Mutational analysis of a minibinder against gamma-glutamylcyclotransferase

A tryptophan next to the end of the target chain marks one edge of the binding site, which otherwise consists of helices, loops and some strand residues. The target is gamma-glutamylcyclotransferase from Braconidae, and the binder is a 65-residue minibinder that faces it mainly with its strands. All structures and effects described here are computed, not measured.

Target sequence: MSTSTKINNKFLYFAYGSNLLAARIRISNPSAEFVDIGRLENYRLDFMGYSKVWDGSPATIISTENSHVWGAIWELSNEHLETLDRQEGVDKGIYLGLYVNVINETGTVYRCRCYQQLKNVDDHVPLTELPEDRRPSLTYLKTMVKGAQDCRLPANYIESLKKIKHNGHGSINIDEMNNAGLEACDITWK

Starting binder: MNILVIFRRDDRFGKYITFGILKGSKLYIYQLDEKGEIFPLLLYDPDDEDDDDPIPYERYQKAKS

This is the structural model for those sequences.
């Protein structure tokens, strides 16, 4: 690279799971800024594995002809690429980092970093019929749907997310805050 | 009860605060929007060794300093 590192000091990250929600991705990635939505061709959304934090299966993508995945495109600082890979467990073989071409609604192509679970499942079932050991938690799915709505993913895609079979578990919910007696007015907006 | 404001944002996603409530060793993280609606984001448990999602622990420690 022969140009200033400031000019090329950022990369694009394609998120299709819990990091669709801006407030969520920014917990661990404070430099994240929204760029666009995009569609990844010839992959499908699926769920496998188990996340104790979510109490359910986290999202993945699987190479699948004639399928697609919609997601959010975030811009992150390059200095955080190794941190993002570590957070995704690339060095532990949990997720594989890859680069993909993602296409927005007007045909603009973005070259994005994204992550795919290392293990693949050959068993392709409709997301409305997921077996119990491959279901996202209710909280995970709500996070995906809220992020998708906030980013304005296509309405039909959002409706399909709402139909994904979940396990009903809510590892975090508003009841925990309410049981602590905390009201929204107790938190300063300044 | 310990309430930790993690960040405040005012951008295309609206005006919101991300905050945590520390209950015992567990950090419960939420989003509060300007309408006063609260959405749960993450439960961080530092005693849990089997965690495959990003951990906000570094953000939590920085915010306390």
């Amino acid at each position: 690279m022969s140009t200033s590192t400031k000019i090329n000091n950022k990369f694009l990250y394609f998120a299709y799971g819990s990091n669709l929600l801006a407030a969520r991705i920014r917990i661990s990635n404070p430099s994240a800024e929204f760029v666009d939505i995009g569609r990844l061709e010839n992959y499908r959304l699926d769920f496998m594995g188990y996340s104790k934090v979510w109490d359910g299966s986290p999202a993945t993508i699987i190479s699948t002809e004639n399928s697609h995945v919609w997601g959010a495109i975030w811009e992150l600082s390059n200095e955080h690429l190794e941190t993002l890979d570590r957070q995704e467990g690339v060095d532990k073989g949990i997720y594989l980092g890859l680069y993909v071409n993602v296409i927005n609604e007007t045909g603009t192509v973005y070259r994005c970093r994204c992550y795919q679970q290392l293990k693949n499942v050959d068993d392709h079932v409709p997301l409305t019929e997921l077996p119990e050991d491959r279901r996202p938690s209710l909280t995970y799915l709500k996070t995906m749907v809220k992020g998708a709505q906030d980013c304005r993913l296509p309405a039909n895609y959002i409706e399909s997310l709402k139909k994904i079979k979940h396990n009903g578990h809510g590892s975090i919910n508003i009841d925990e805050m309410n049981n602590a007696g905390l009201e929204a007015c107790d938190i300063t907006w300044k | 009860m310990n309430i930790l404001v993690i960040f405040r944002r005012d951008d295309r996603f609206g005006k919101y605060i991300t905050f945590g409530i520390l209950k015992g060793s567990k950090l419960y993280i939420y989003q509060l929007d300007e309408k006063g609606e609260i959405f749960p984001l993450l439960l961080y448990d530092p005693d849990d060794e089997d965690d495959d999602d990003p951990i906000p622990y570094e953000r939590y420690q920085k915010a306390k300093s």

Each trial is compared with the parent sequence, the best design up to that point. Mutations always refer to the binder.

1. I38L/L41Y is predicted to bind more weakly than the parent sequence. Both positions lie in the fourth strand, where I38 rests against target M177 and L41 against target L21, A23 and I27. The variant cannot be placed reliably on the target. Tyrosine may be too large or polar for the space around L41, but the mutations are not separated here. Neither is kept.

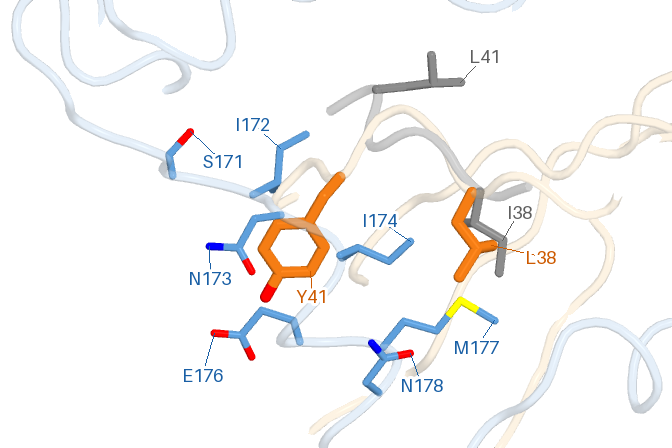
I38L/L41Y laid onto the parent pose near target I172, I174 and M177, with old side chains gray, new ones orange and target residues blue. Each close-up shows one of several predicted models, with close polar atoms joined by dashes; the text counts only contacts that most of the models share.

2. On trying I21E/F39W/D53Q, modelled binding drops sharply. In the parent, second-strand I21 touches target M177 and L182, fourth-strand F39 lies against target L21, K142, T143 and K146, and loop residue D53 grazes target R24 and Q87. No dependable complex emerges for the variant. A charge on a nonpolar patch and a bulkier ring are both plausible causes, and the set is discarded.

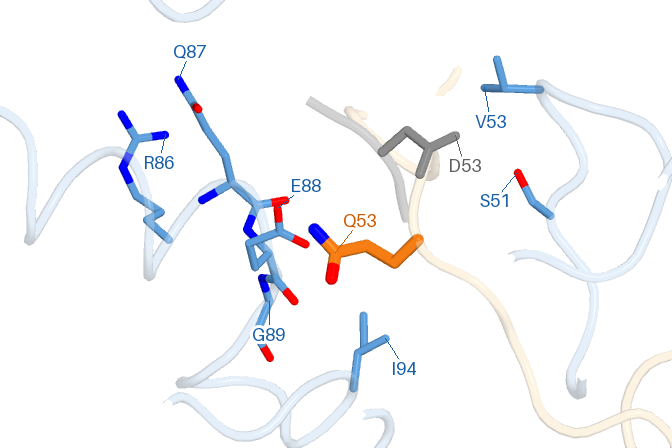
D53Q laid onto the parent pose near target R86, Q87 and E88.

3. Carrying I29V/D52N/P56V, the binder improves in predicted binding. Third-strand V29 keeps the contact with target I27, and helical V56, like the proline before it, only brushes target I27 and S28. Loop position 52 trades a hydrogen bond to target S51 for contact with target R86. Binder L41 gains packing and a backbone hydrogen bond with target R24, and binder D53 gains a hydrogen bond to target Q87. The benefit may come from this closer seating, though no single mutation can be credited. All three enter the parent sequence.

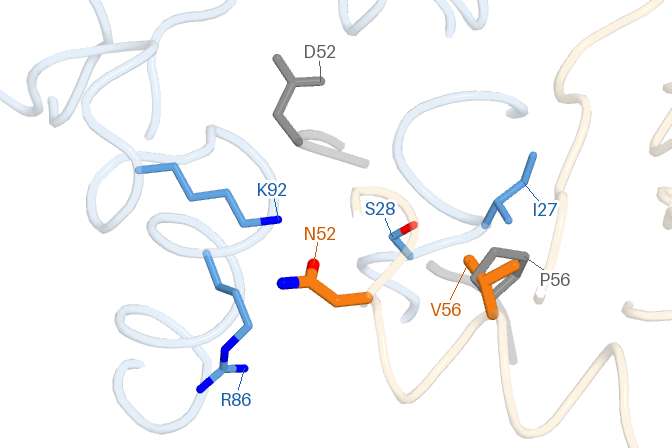
D52N/P56V near target I27, S28, R86 and K92, with the old binder laid onto the new pose.

4. If F7E is introduced, the predicted result is an improvement. In the first strand, F7 lies against target R26, whereas E7 hardly reaches it. Near target E33, binder R9 loses a salt bridge and binder D11 loses an unfavorable like-charge approach. An acid may suit the surroundings of an arginine, but no salt bridge from E7 appears, so the contacts explain the gain only in part. F7E is carried forward.

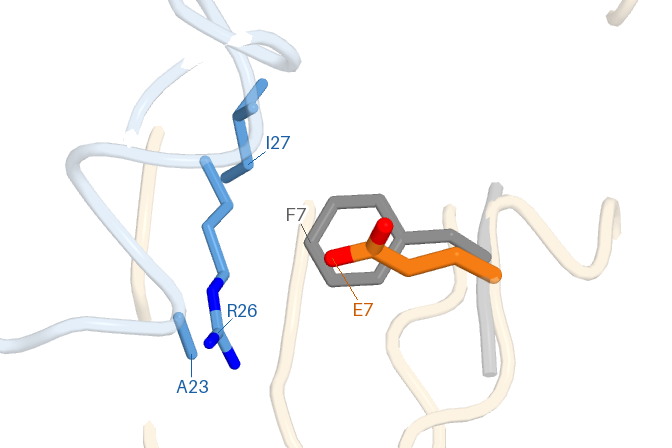
F7E beside target A23, R26 and I27.

5. K15Y/T18Q/L41M strongly disfavors binding to the target in the model. In the second strand, Y15 gives up the contact of K15 with target W189, while Q18 replaces a marginal touch on target I27 with a hydrogen bond to the backbone of target A23. M41 still meets target A23, R24 and I27 but loses L21 and the backbone bond to R24. The new polar contact apparently does not offset these losses, and the parent is retained.

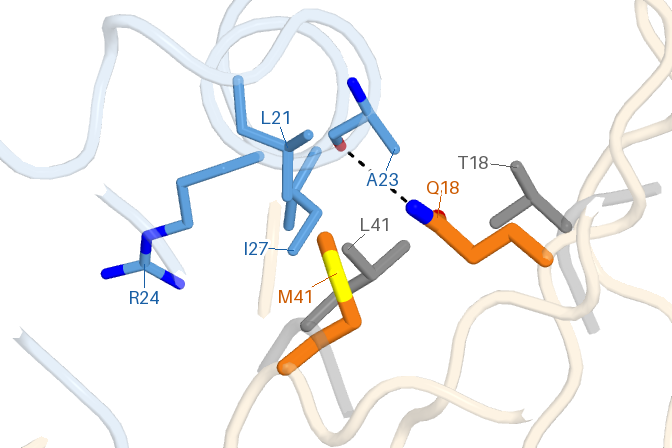
T18Q and L41M with target L21, A23, R24 and I27.

6. With I38L/L43Q/D48S, the modelled association seems to hold. I38 touches target I174, M177 and A184, of which L38 keeps only M177. Also in the fourth strand, Q43 loses the contact with target I172 and just reaches target V53. In the loop, S48 forfeits the salt bridge to target K52. These contacts appear dispensable, and the tolerance of I38L suggests that L41Y was the larger problem in trial 1. The set is not adopted.

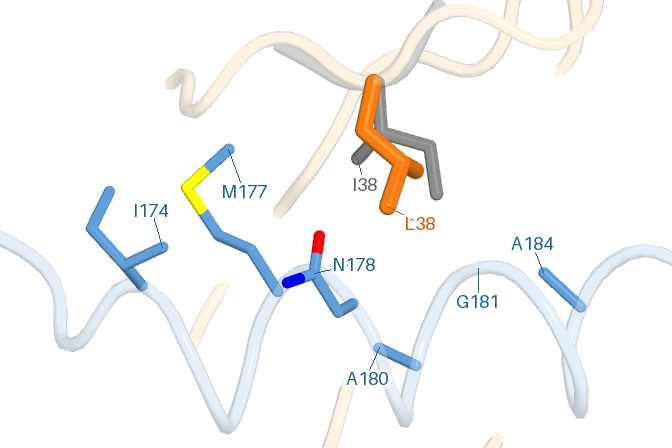
I38L among target I174, M177 and A184.

7. D11I/K15M/L41R is far weaker than the parent sequence in predicted binding. It removes the acid that pairs loop residue D11 with target R26, replaces the lysine resting on target W189, and puts a charge where L41 meets a largely nonpolar patch. The model finds no reliable placement, so the responsibility cannot be divided. The variant is dropped.

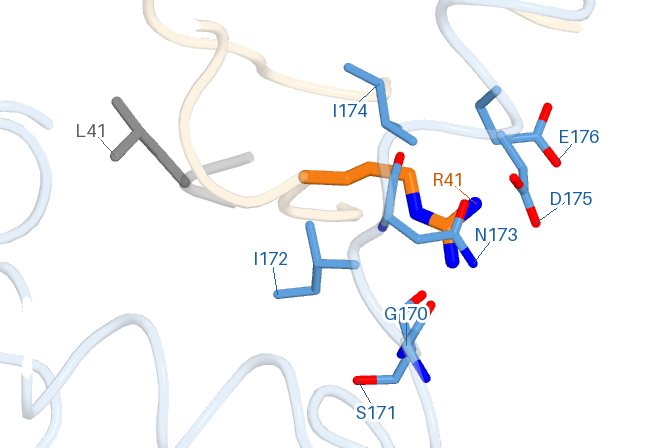
L41R laid onto the parent pose near target I172, N173 and I174.

8. When K15R/F19P is tried, binding falls steeply, per the model. R15 does not maintain the contact with target W189, and P19 loses those that the phenylalanine makes with target M177 and I187. The salt bridge from binder K23 to target E176 also disappears. Proline lacks a backbone NH and may disrupt the second strand as well as removing a hydrophobic ring, although it is not tested alone. The parent stands.

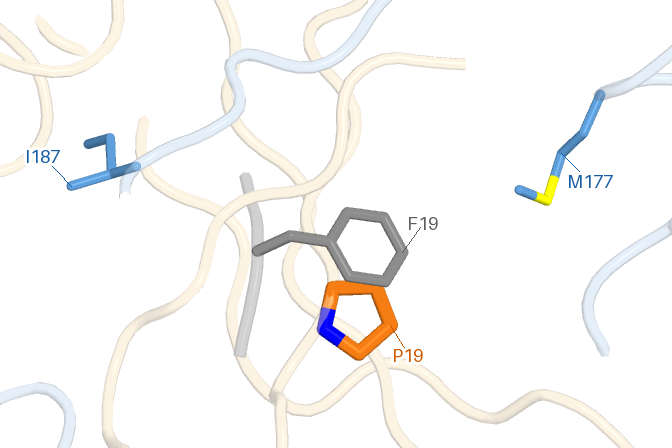
F19P opposite target M177 and I187.

9. Carrying Y28F, the binder is essentially unchanged in predicted binding. The third-strand ring stays against target E176 and now also touches target M177, while binder I17 and I21 lose contact with target I187 and L182, respectively. The hydroxyl seems to contribute little. The parent keeps its tyrosine.

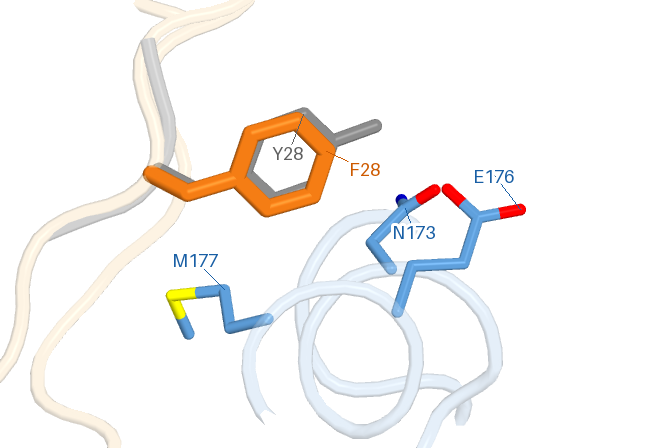
Y28F beside target N173, E176 and M177.

10. If L41M is introduced alone, the predicted result is a large impairment. M41 preserves the contacts with target L21, A23, R24 and I27, including the backbone hydrogen bond, so its own partners do not explain the loss. However, binder F39 separates from target L21 and T143, and binder M1 from target A180. Branched leucine may seat the strand in a way that longer, flexible methionine cannot. This mutation could suffice to explain trial 5, and it is rejected.

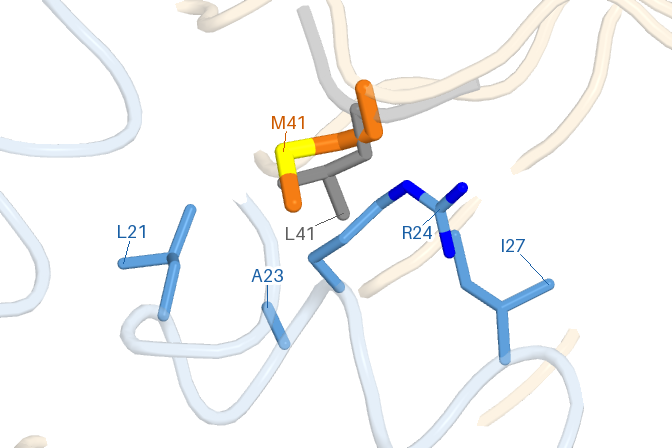
L41M among target L21, A23, R24 and I27.

11. Y28I/L32D, in the third strand, strongly disfavors predicted binding. The binder shifts on the target, and position 28 moves from target E176 to I27. D32 forms a salt bridge with target K146 in place of the leucine's contacts with target A184, I187 and W189, and binder K15 also leaves W189. An ion pair is probably poor compensation for this hydrophobic packing, though Y28I may contribute. Neither mutation is kept.

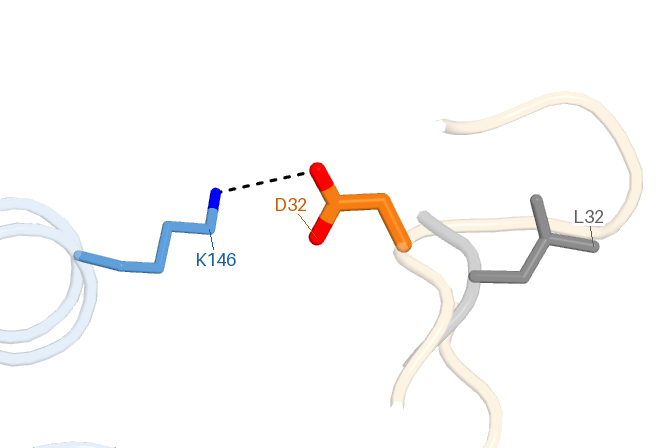
L32D and target K146, with the old binder laid onto the new pose.

12. With I3V, the computed association appears to stay level. In the N-terminal loop, the shorter valine keeps target I187 but no longer reaches target L182, and binder D33 gains a backbone hydrogen bond to target W189. This edge of the hydrophobic patch seems to tolerate a small loss of bulk. The parent is unchanged.

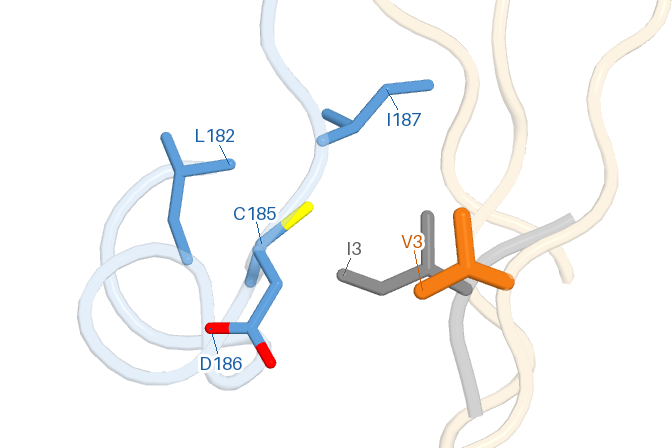
I3V near target L182 and I187.

13. L43F/D53A is weaker than the parent sequence in modelled binding. F43 contacts target V53 instead of I172, and A53 loses the hydrogen bonds that the aspartate makes to target S28 and Q87. Because position 43 gives up I172 without net cost in trial 6, the lost hydrogen bonds are the likelier cause, although the larger ring is not excluded. The pair is set aside.

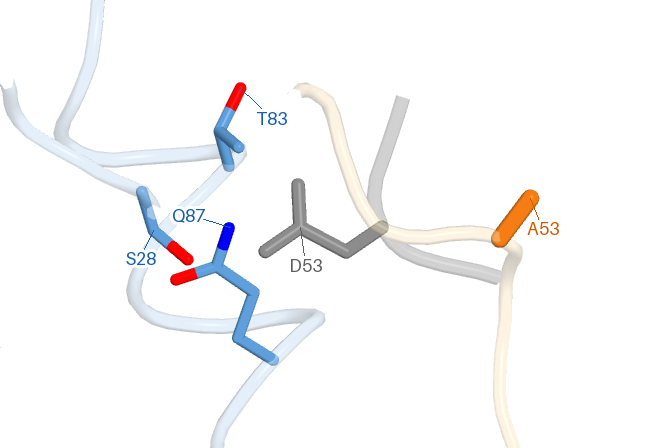
D53A near target S28, T83 and Q87.

14. On trying Y28F/L42V, binding rises, per the model. F28 touches target N173 as well as E176. Fourth-strand V42 keeps target I27 and adds a backbone hydrogen bond to target N173. Binder R8 also bonds to the backbone of target K190, and binder F13 reaches target R26. Y28F alone is neutral on this parent, which points to L42V or the combination. Valine favors strand geometry and may position the backbone better. Both mutations are carried forward.

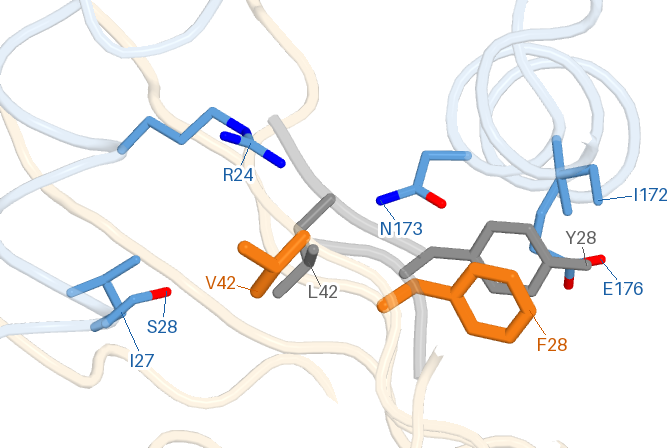
Y28F/L42V with target I27, N173 and E176.

15. Carrying R9I/R12Y/D48E, the binder is greatly impaired in predicted binding. First-strand I9 removes a like-charge approach to target R26 but also most of the packing there. Loop residue Y12 keeps target F34 and loses both the like-charge approach and the backbone hydrogen bond to target R152. E48 no longer forms the salt bridge to target K52, and binder Y30 and P40 lose packing with target N173. Since D48S is tolerated in trial 6, the arginine replacements are the stronger suspects. The variant is discarded.

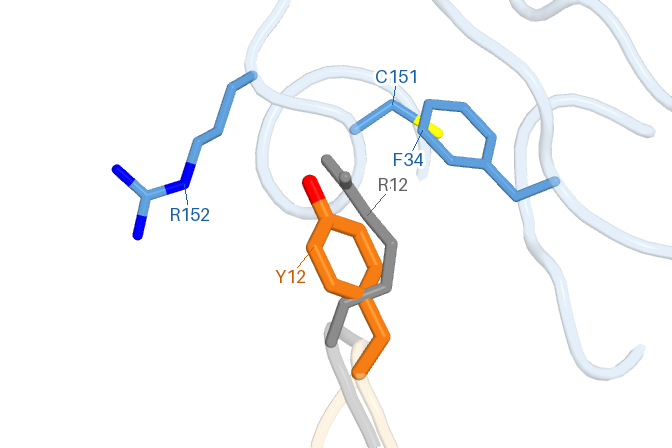
R12Y beside target F34, C151 and R152.

16. If L32I/D50E is introduced, the prediction is no appreciable change. I32 retains target A184 and I187 but loses W189, and loop residue E50 reduces a salt bridge with target K92 to a glancing contact. Set beside trial 11, this suggests that hydrophobic character matters more than exact shape at position 32. The parent is retained.

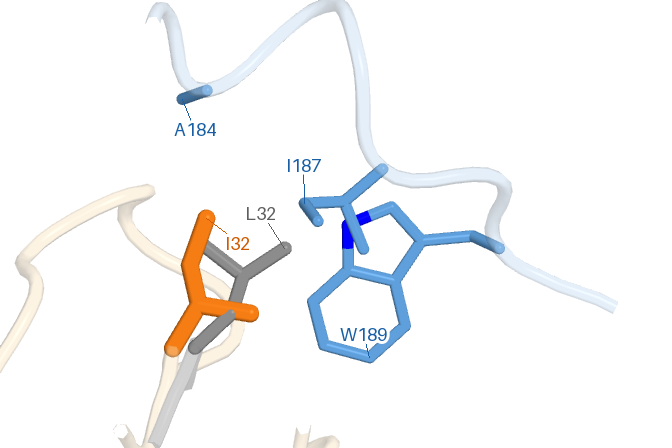
L32I against target A184, I187 and W189.

The best design is that of trial 14, which carries F7E/Y28F/I29V/L42V/D52N/P56V. It is predicted to bind far better than the starting binder, and its interface is modelled with confidence.

Final binder: MNILVIERRDDRFGKYITFGILKGSKLFVYQLDEKGEIFPLVLYDPDDEDDNDPIVYERYQKAKS

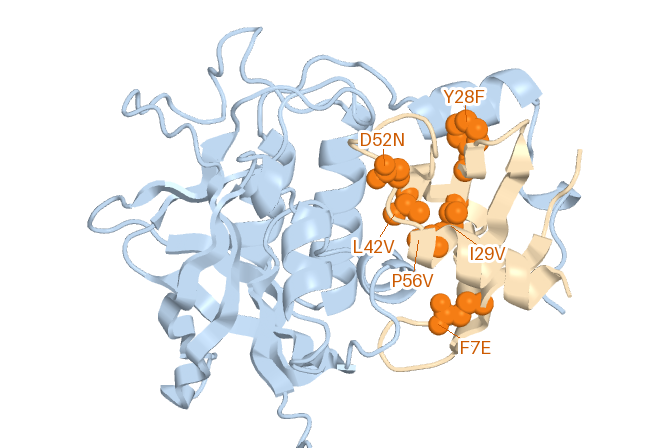
The final complex, with the target pale blue, the binder pale orange and side chains that differ from the start as orange spheres.

The predictions favor leucine at binder position 41, set against target L21, A23, R24 and I27. Every variant that replaces it fares worse, including methionine alone. Next to it they favor V42, whose backbone bonds to target N173, together with F28. The target patch of M177, L182, A184, I187 and W189 appears to need hydrophobic partners, supplied by binder F19, L32 and I38, with some latitude in shape at 3, 32 and 38. Binder F13 and Y16 also contact the target around A22, A23 and R26, but are never varied.

Among polar positions, the predictions favor glutamate over phenylalanine at binder position 7. More tentatively, since the evidence comes from combined mutations, they favor keeping binder R9 and D11 at target R26, R12 at target R152, K15 on target W189 and D53 at target Q87. The salt bridges from binder D48 and D50 seem expendable. The changes to avoid, on the same predictions, are longer or bulkier residues at 41, and probably acids at 21 or 32, proline in the second strand, and removing arginines merely because they lie near a like charge.